Designing an antibody Fv against a DUF6908 domain-containing protein

A binder for this site has to cover hydrophobic side chains while satisfying the charged and polar groups that lie among them. The target, a DUF6908 domain-containing protein from Bacteroidota, presents leucines and aromatic rings across helices, strands and loops, mixed with acidic and basic residues that are costly to take out of water without a partner.

The target sequence is: MANPYNKKRGRSRTRNVNKAMESLNQNAKEIFCKIIDAMNGKQNLKLHAKNCFPLIIEQIGYNIDTEFGKGCLYSFCQYFVQNGDLMQDPEMCFLVVDNRTDKSAAIDDVYVFPYMYQLARLCFYECSIDMCDKIVEVKTAMQIKHKLLAQVWLDELKSLGFLKLL

The starting Fv is: VH: QVQLVESGGGVVQPGRSLRLSCAASGFSVEVYSMHWVRQTPDRGLEWVAIITSAVDKTFYADSVKGRFTISRDNYKNTLYLQMNSLRAEDTAVYFCARTLLALSPLDGIKYWGQGTLVTVSS VL: DIQMTQSPSTLSASVGDRVTITCRASQSVDEYLAWYQQKPGKAPKLLIYKASSLQTGVPSRFSGSGSGTEFTLTISGLQPDDFVTYYCLQPQIPSTFGQGTKVEIK

The predicted pose of the binder on its target:
């Protein structure tokens, strides 16, 4: 007997979903890759430069489909303690597509897309790339802002001596 | 190198308005938290306002809330302080200032302009 | 708002002396306190941030200590250029300065 409820049809709507996103500049990408390469496949790395709050790097995702290849997700977070609580100030997250054959290959084959920024003290949170196992949508203006912030922050981390700990 | 140059100070009557400008170079005003701080000989340094990095949240000292507005123009790389309903006690040297770090304001202020004098008198 | 009380208001000392300046906060500010030096007619200069971290280029005779509500700036071996005014700042939002300490030659 045929199913009589075969009439559930939504109107198909074509949406132009924005997926444009920008990778870090050369200087920031070099800093980022030195830090990630120092993880040596571990899930996290803690760096504690003199007179700075510790920086914790964690791999938080993998197997994200992108037009550039398979991506991994990383969190970079500095923490301080306030009244016994750990506060993320700041935290940024990165979608990384690393197409290098080994660590000595040109970093032109690496794409690093900052996509999240959090300041716990100001109750501030932004996420510029909506994803699951693939890219769903990008808030490009916000993602470009995340790129600019990440580039300055990575340069500051280098200047504060974090790379010398590697 | 980081430079901050204030302008727009002068003598004004109480109740009038004035806009201060701060031209920045060597960094982006969008990416750093920026402050206005004022100073008088008898009260010392007084924090006035902040506009936070990248998100344009603004906060003010109680003495200026509702009268002063901090803003920035990312294209001109310039910070502003709009001062309305000026009072005699607003007479001070006004400094433009930038935080030490881009993403964490908790490490304080490192870079300062040389200041611009605002005198409010009848 | 967090009130910052700085003492003393004025301090008399001689070249070579060791002096201390104190800031007290009305509530805990954890480690988030900065110290500034200001010469007449000039902008403030950052000496110490995060209570005890010496800013690049600042002489090692300057040191800071404290946490929570009580903080000190110590100058070991005062030099002629150190007879100026010092301020503390708690840099949270809203930020507050202490009222200043003038260090005068005896």
């Amino acid at each position: 007997m045929a199913n009589p409820y075969n009439k559930k049809r939504g109107r198909s709507r074509t949406r132009n979903v924005n997926k444009a996103m920008e990778s870090l500049n050369q200087n920031a990408k070099e800093i980022f890759c030195k830090i990630i390469d120092a993880m040596n496949g571990k899930q996290n790395l803690k760096l504690h430069a003199k007179n700075c709050f510790p920086l914790i790097i964690e791999q938080i995702g993998y197997n994200i489909d992108t037009e550039f290849g398979k991506g991994c997700l990383y969190s970079f977070c500095q923490y301080f303690v306030q009244n016994g609580d750990l506060m993320q100030d700041p935290e940024m997250c990165f979608l990384v597509v690393d197409n290098r054959t080994d660590k000595s290959a040109a970093i032109d084959d690496v794409y690093v897309f900052p996509y999240m920024y959090q300041l716990a003290r100001l109750c501030f949170y932004e996420c510029s790339i909506d994803m699951c196992d693939k890219i769903v949508e990008v808030k490009t203006a916000m993602q470009i802002k995340h790129k600019l912030l990440a580039q300055v922050w990575l340069d500051e981390l280098k200047s504060l001596g974090f790379l010398k700990l590697l | 190198q980081v430079q901050l140059v204030e302008s727009g100070g002068g003598v004004v009557q109480p109740g009038r308005s004035l806009r201060l400008s701060c031209a920045a170079s060597g960094f982006s005003v969008e990416v750093y938290s920026m402050h206005w701080v004022r100073q008088t000989p008898d009260r010392g340094l007084e924090w006035v306002a902040i506009i936070t990095s990248a998100v344009d949240k603004t906060f003010y000292a109680d003495s200026v809330k509702g009268r002063f507005t901090i803003s920035r123009d990312n294209y001109k790389n310039t910070l502003y302080l709009q001062m309305n309903s000026l009072r005699a006690e607003d007479t001070a040297v006004y400094f433009c200032a930038r935080t030490l770090l881009a993403l964490s304001p908790l490490d304080g202020i490192k870079y300062w302009g040389q200041g611009t004098l605002v005198t409010v008198s009848s | 708002d967090i009130q910052m009380t700085q003492s003393p208001s004025t301090l008399s000392a001689s070249v070579g002396d060791r002096v201390t300046i104190t800031c007290r906060a009305s509530q805990s500010v954890d480690e988030y306190l900065a110290w500034y030096q200001q010469k007449p007619g000039k902008a403030p200069k950052l000496l110490i941030y995060k209570a005890s971290s010496l800013q690049t280029g600042v002489p090692s005779r300057f040191s800071g200590s404290g946490s929570g509500t009580e903080f000190t700036l110590t100058i070991s071996g005062l030099q002629p250029d150190d007879f100026v005014t010092y301020y503390c700042l708690q840099p949270q939002i809203p930020s507050t300065f202490g009222q200043g300490t003038k260090v005068e030659i005896k």

All structures and binding outcomes here are computed predictions, not assay results. Numbering runs sequentially along each chain and follows no antibody scheme. Binder residues carry the label VH or VL, and unlabelled residues belong to the target. Each candidate is built on the current lead, initially the starting Fv.

VH L106M, in CDR-H3, leaves predicted binding about unchanged. The leucine rests against Phe80 and Arg121, whereas methionine lies against Arg121 and Leu122. One flexible nonpolar side chain seems to serve as well as the other, and the starting Fv remains the current lead.

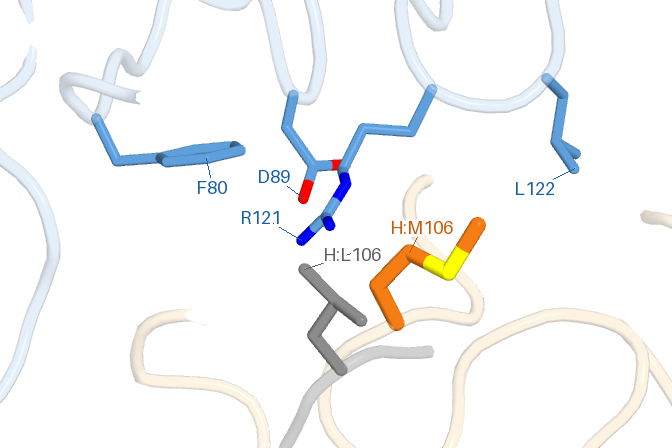
VH L106M is shown with Phe80, Asp89, Arg121 and Leu122, with the old side chain gray, the new one orange and target residues blue. Each close-up shows one of several predicted models, with close polar atoms joined by dashes; a bond that most other predictions lack is treated as absent in the text.

The next candidate carries VL I93L in CDR-L3, and what follows is a predicted gain in binding. Isoleucine only grazes Leu122, while leucine, branching one carbon farther from the backbone, settles against it. VH Pro105 also gains contact with Leu119, and VL Tyr32 with Arg121. Closer packing probably explains the gain, and this becomes the current lead.

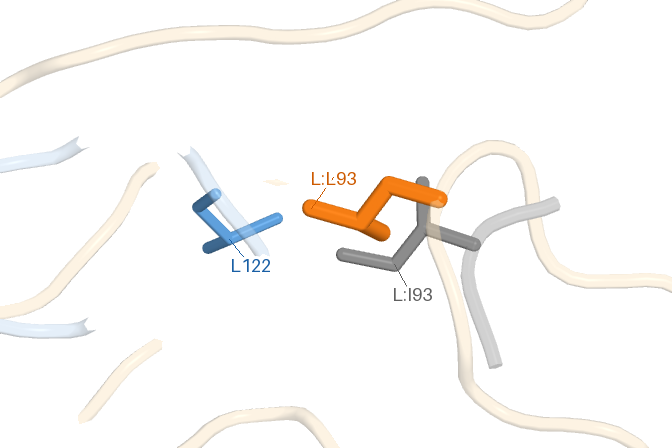
VL I93L is shown beside Leu122.

Relative to that lead, VH V55T in CDR-H2 and VH S104Q in CDR-H3 make the modelled interaction stronger. Threonine keeps valine's contact with Phe124 but drops the one with Glu126. Where serine hydrogen-bonds to Asp89, the longer glutamine lies along Asp89 and Pro90 and bonds to Gln78. The pair wins even though VL Leu93 loses its packing with Leu122. Neither substitution can be credited alone, and both are carried forward.

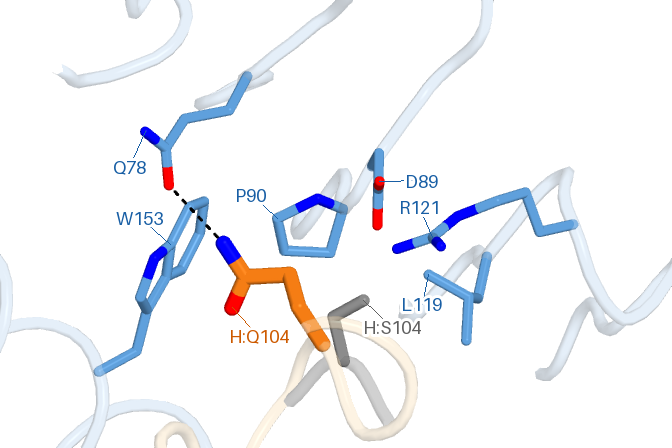
VH S104Q is shown among residues including Gln78, Asp89 and Pro90.

VL S53R, in CDR-L2, is predicted to roughly preserve affinity. Serine already touches the loop residue Asn51, and arginine adds a hydrogen bond to its backbone, while VH Val31 loses contact with Leu149. The new bond may do little more than replace one to water. Serine stays.

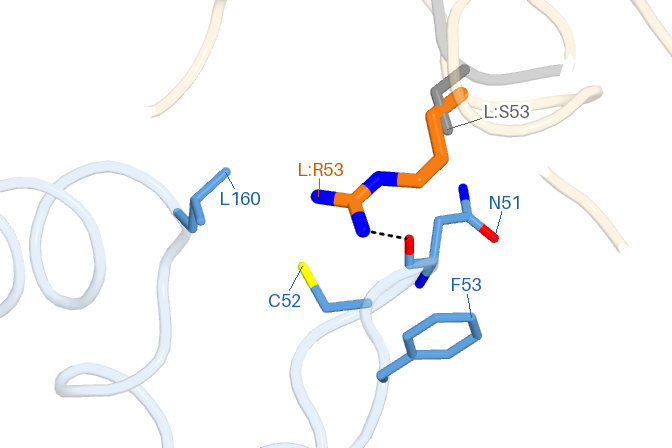
VL S53R is shown with Asn51, Cys52, Phe53 and Leu160.

VL S53Q leaves computed binding much as it is. Glutamine touches Asn51 and hydrogen-bonds to it, but VH Val31 parts from Leu149 and VL Lys50 from Phe53. With either replacement, an extra bond to Asn51 brings no net benefit, and the current lead stands.

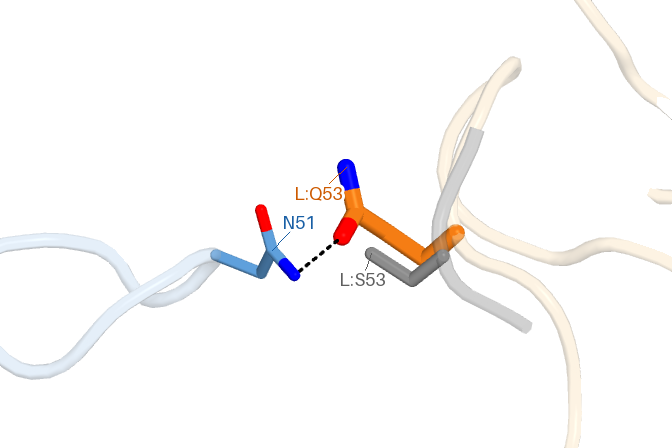
VL S53Q is shown beside Asn51.

CDR-H3 is next changed by VH A102N and VH L103K, and predicted binding is impaired. Asparagine keeps alanine's contact with Val152 and its backbone bond to Glu156, and also leans on Glu156. The leucine nestles among Pro90, Met92, Tyr117, Leu149 and Trp153, with a backbone bond to Tyr117; lysine gives all this up and merely brushes Gln78. Vacating that hydrophobic pocket is the likely cost, although the substitutions are not separated. Neither is kept.

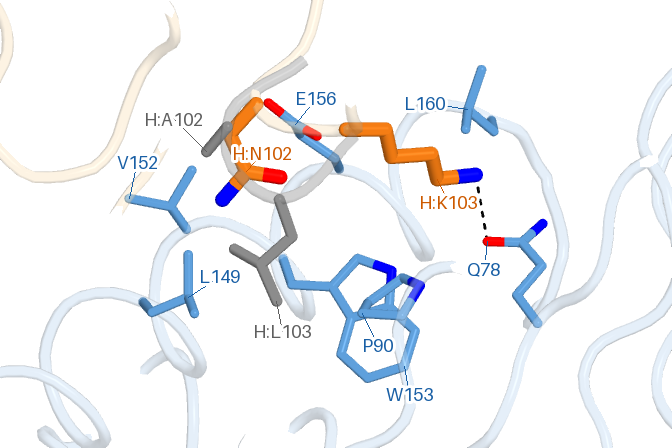
VH A102N and VH L103K are shown with residues including Gln78, Pro90, Trp153 and Glu156.

Against the current lead, VH K57R in CDR-H2 together with VH L106V makes the modelled interaction weaker. Arginine retains lysine's bond to the Leu122 backbone, adds one to the Cys123 backbone and meets Phe124. Valine, however, scarcely reaches Arg121, whereas leucine in this lead contacts Arg121 and Leu122 and bonds to Arg121 through its backbone. The shorter side chain may lose more than arginine gains, and the pair is set aside.

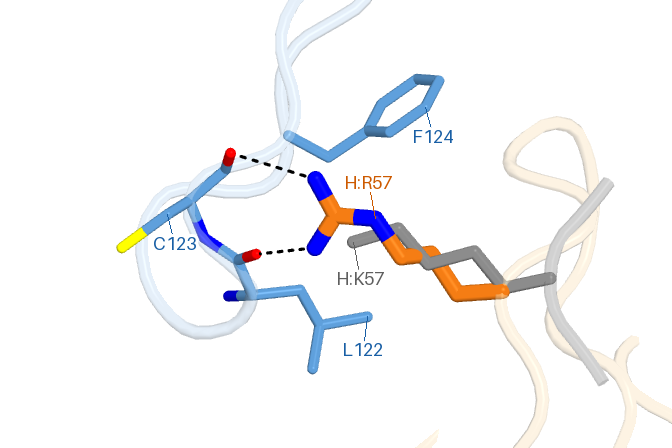
VH K57R is shown with Leu122, Cys123 and Phe124.

VL D30Y, in CDR-L1, is predicted to enhance affinity. Aspartate hardly meets Gln82, but tyrosine packs against it, plausibly because a broad neutral ring covers this strand residue more readily than a small, well-hydrated acid. Elsewhere VH Thr55 gains Tyr117 and VL Tyr32 releases Phe53. This candidate becomes the current lead.

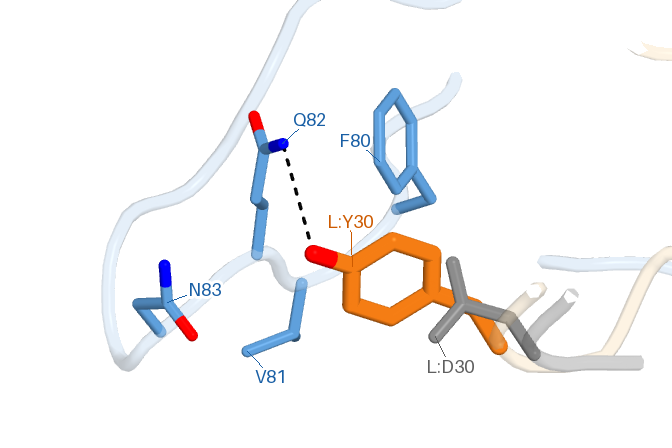
VL D30Y is shown with Phe80, Val81, Gln82 and Asn83.

VH K57P weakens predicted binding. The lysine now lies against Phe124, and proline makes no lasting contact with the target. Neighbouring contacts shift too, with VH Ala54 leaving Leu149 and VH Thr55 leaving Tyr117, which suggests that proline's constrained backbone disturbs CDR-H2. Lysine is retained.

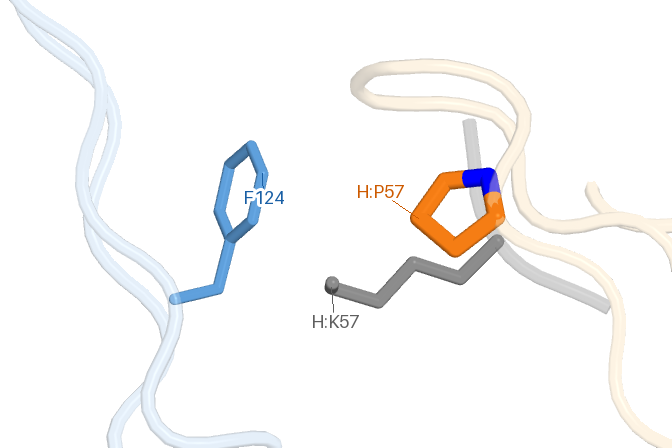
VH K57P is shown with Phe124.

The binder is changed by VH S28T in CDR-H1, and the computed result is poorer binding. Neither serine nor threonine holds a contact with the target. VH Thr55 loses Tyr117, but the contacts offer no clear explanation. The current lead is unchanged.

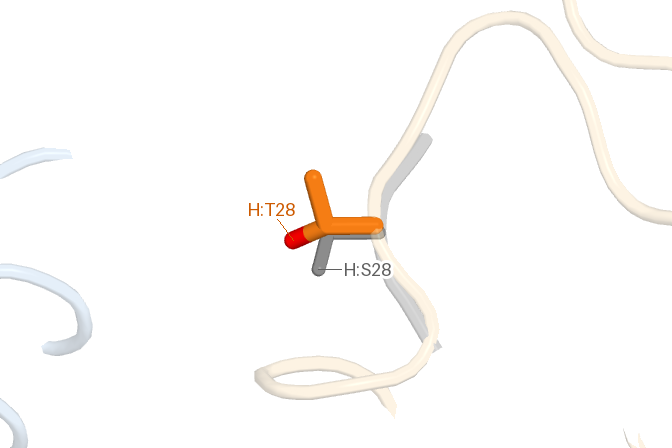
VH S28T is shown with no target residue near enough to draw.

Relative to the current lead, VH P105T in CDR-H3 makes the predicted interaction weaker. Proline sits against Leu119, and threonine trades this for a hydrogen bond to Arg121. Despite some new contacts elsewhere, VH Leu103 loses Met92. Proline probably supplies both nonpolar surface and a useful loop shape, and it stays.

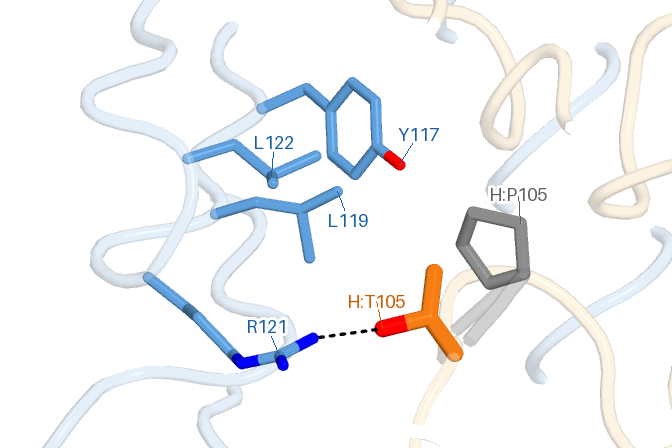
VH P105T is shown with Tyr117, Leu119, Arg121 and Leu122.

VH Q104N is expected to reduce affinity. Asparagine offers the same amide as glutamine on a chain one methylene shorter, and it loses both the bond to Gln78 and the packing with Asp89 and Pro90. Only glancing contacts remain, so reach appears to matter here. Glutamine is kept.

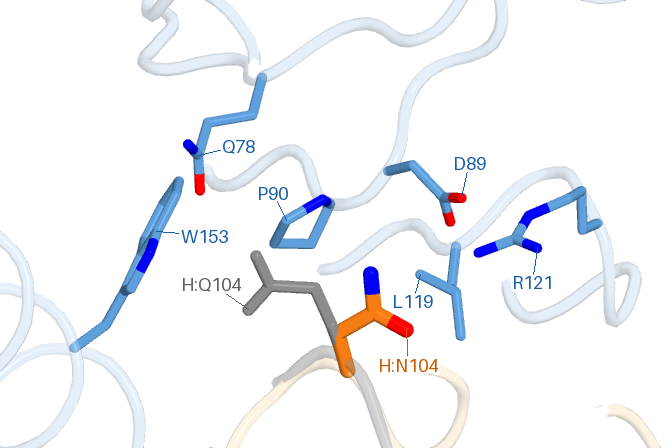
VH Q104N is shown with residues including Gln78, Asp89, Pro90 and Arg121.

VH L103E and VH L106I together greatly weaken modelled binding. Glutamate still touches Tyr117 and Trp153, hydrogen-bonds to Tyr117 and makes a backbone bond to Glu156, but it loses Pro90, Met92 and Leu149. Isoleucine meets Phe80 instead of Arg121 and Leu122, and VH Tyr32 loses its bond to Glu156. A carboxylate in the hydrophobic pocket is a plausible cause, though either substitution may contribute. Both are discarded.

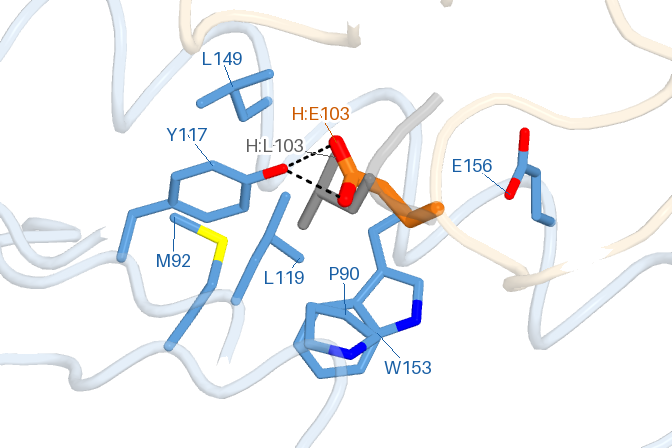
VH L103E is shown among residues including Pro90, Met92, Tyr117 and Trp153.

The next substitution is VH A102D, and what follows is a large loss in predicted binding. Alanine bonds through its backbone to Glu156, so aspartate might bring two negative charges together. This remains conjecture, because the modelled complex is too uncertain for its contacts to be read. Alanine stays.

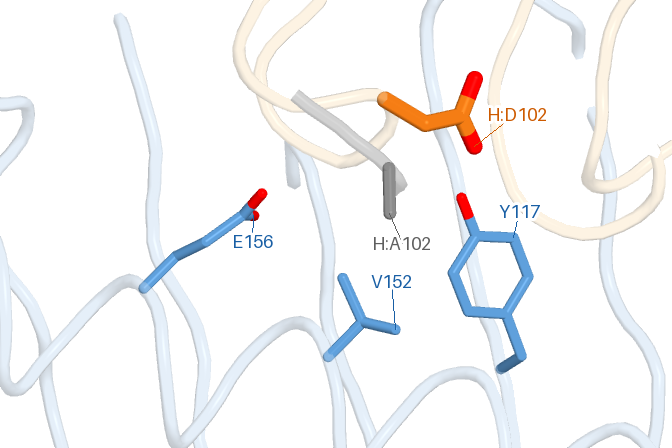
VH A102D is shown with Tyr117, Val152 and Glu156.

Compared with the current lead, VH D107Q in CDR-H3 makes the computed interaction weaker. The aspartate sits near the like-charged Asp89 but forms a salt bridge with Arg121. Glutamine removes both interactions and only skims Phe53, while VH Gln104 loses its bond to Gln78 and VH Leu106 its backbone bond to Arg121. The bridge seems to outweigh the repulsion, and aspartate is retained.

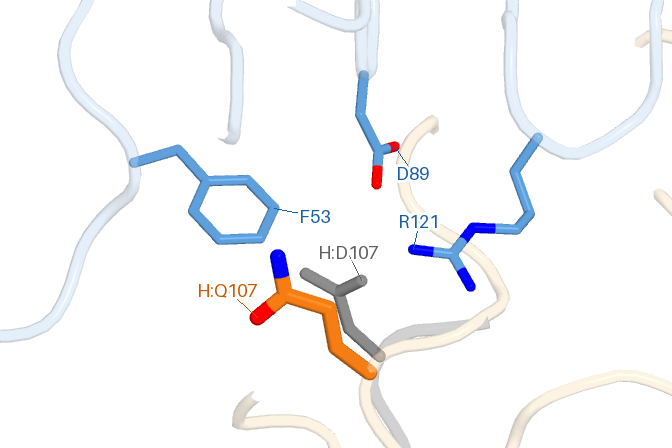
VH D107Q is shown with Phe53, Asp89 and Arg121.

VH D107S is predicted to reduce affinity. Serine finds no stable partner on the target, so the Arg121 bridge disappears, as does the one between VH Asp56 and Lys145. That both a long and a short neutral replacement fall behind points to the charge as the useful feature. The current lead stands.

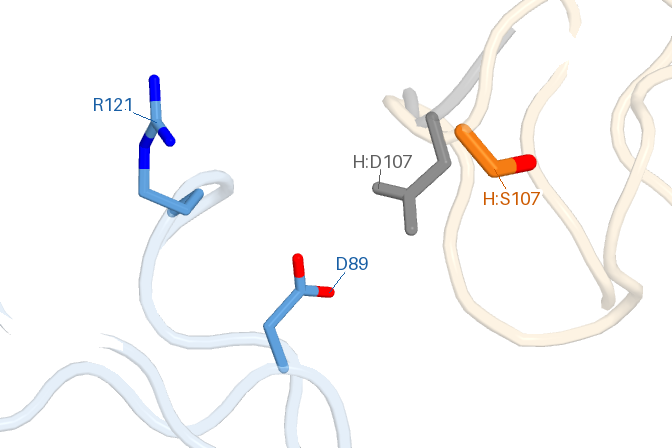
VH D107S is shown with Asp89 and Arg121.

VH L106N weakens predicted binding. Asparagine hydrogen-bonds to Arg121 but gives up leucine's packing against Arg121 and Leu122, and the bridge from VH Asp56 to Lys145 is lost. With methionine tolerated, and valine and isoleucine seen only in losing pairs, this position seems to suit a fairly long nonpolar side chain. Leucine stays.

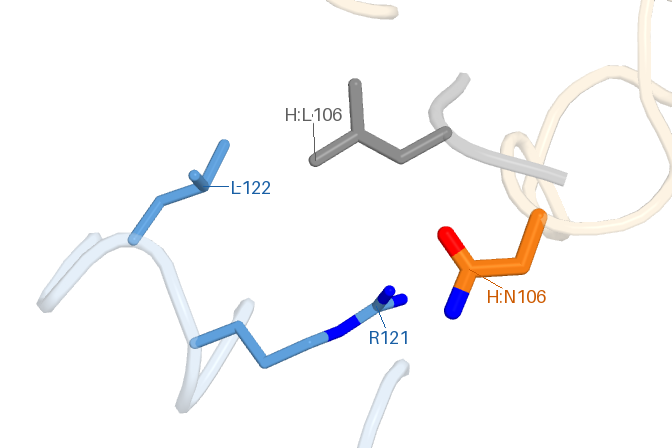
VH L106N is shown with Arg121 and Leu122.

The best design overall combines VH V55T, VH S104Q, VL D30Y and VL I93L. It is predicted to bind far better than the starting Fv, and its interface is modelled with confidence.

Its sequence is: VH: QVQLVESGGGVVQPGRSLRLSCAASGFSVEVYSMHWVRQTPDRGLEWVAIITSATDKTFYADSVKGRFTISRDNYKNTLYLQMNSLRAEDTAVYFCARTLLALQPLDGIKYWGQGTLVTVSS VL: DIQMTQSPSTLSASVGDRVTITCRASQSVYEYLAWYQQKPGKAPKLLIYKASSLQTGVPSRFSGSGSGTEFTLTISGLQPDDFVTYYCLQPQLPSTFGQGTKVEIK

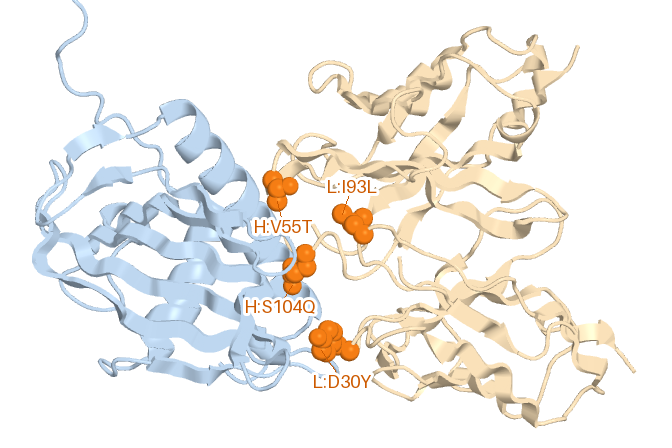
The whole final complex is shown with the target pale blue, the binder pale orange and the side chains that differ from the start as orange spheres.

The predictions favor an interface carried by CDR-H3. They point to leucine at VH 103 for the pocket lined by Pro90, Met92, Tyr117, Leu149 and Trp153, preceded by a small neutral VH Ala102 beside Glu156. The loop continues with VH Gln104, long enough to reach Gln78, then VH Pro105 against Leu119, leucine or methionine at VH 106 against Arg121 and Leu122, and VH Asp107 paired with Arg121.

Around that core, they favor tyrosine at VL 30 against Gln82, lysine at VH 57 against Phe124, and leucine at VL 93, although its packing with Leu122 does not persist. Extra hydrogen bonds from VL 53 bring no evident gain. They disfavor an acid at VH 102, proline at VH 57, removing the charge at VH 107, and exchanging nonpolar packing for a polar side chain at VH 105 or 106. A charge at VH 103 also looks best avoided, though that evidence comes only from paired substitutions.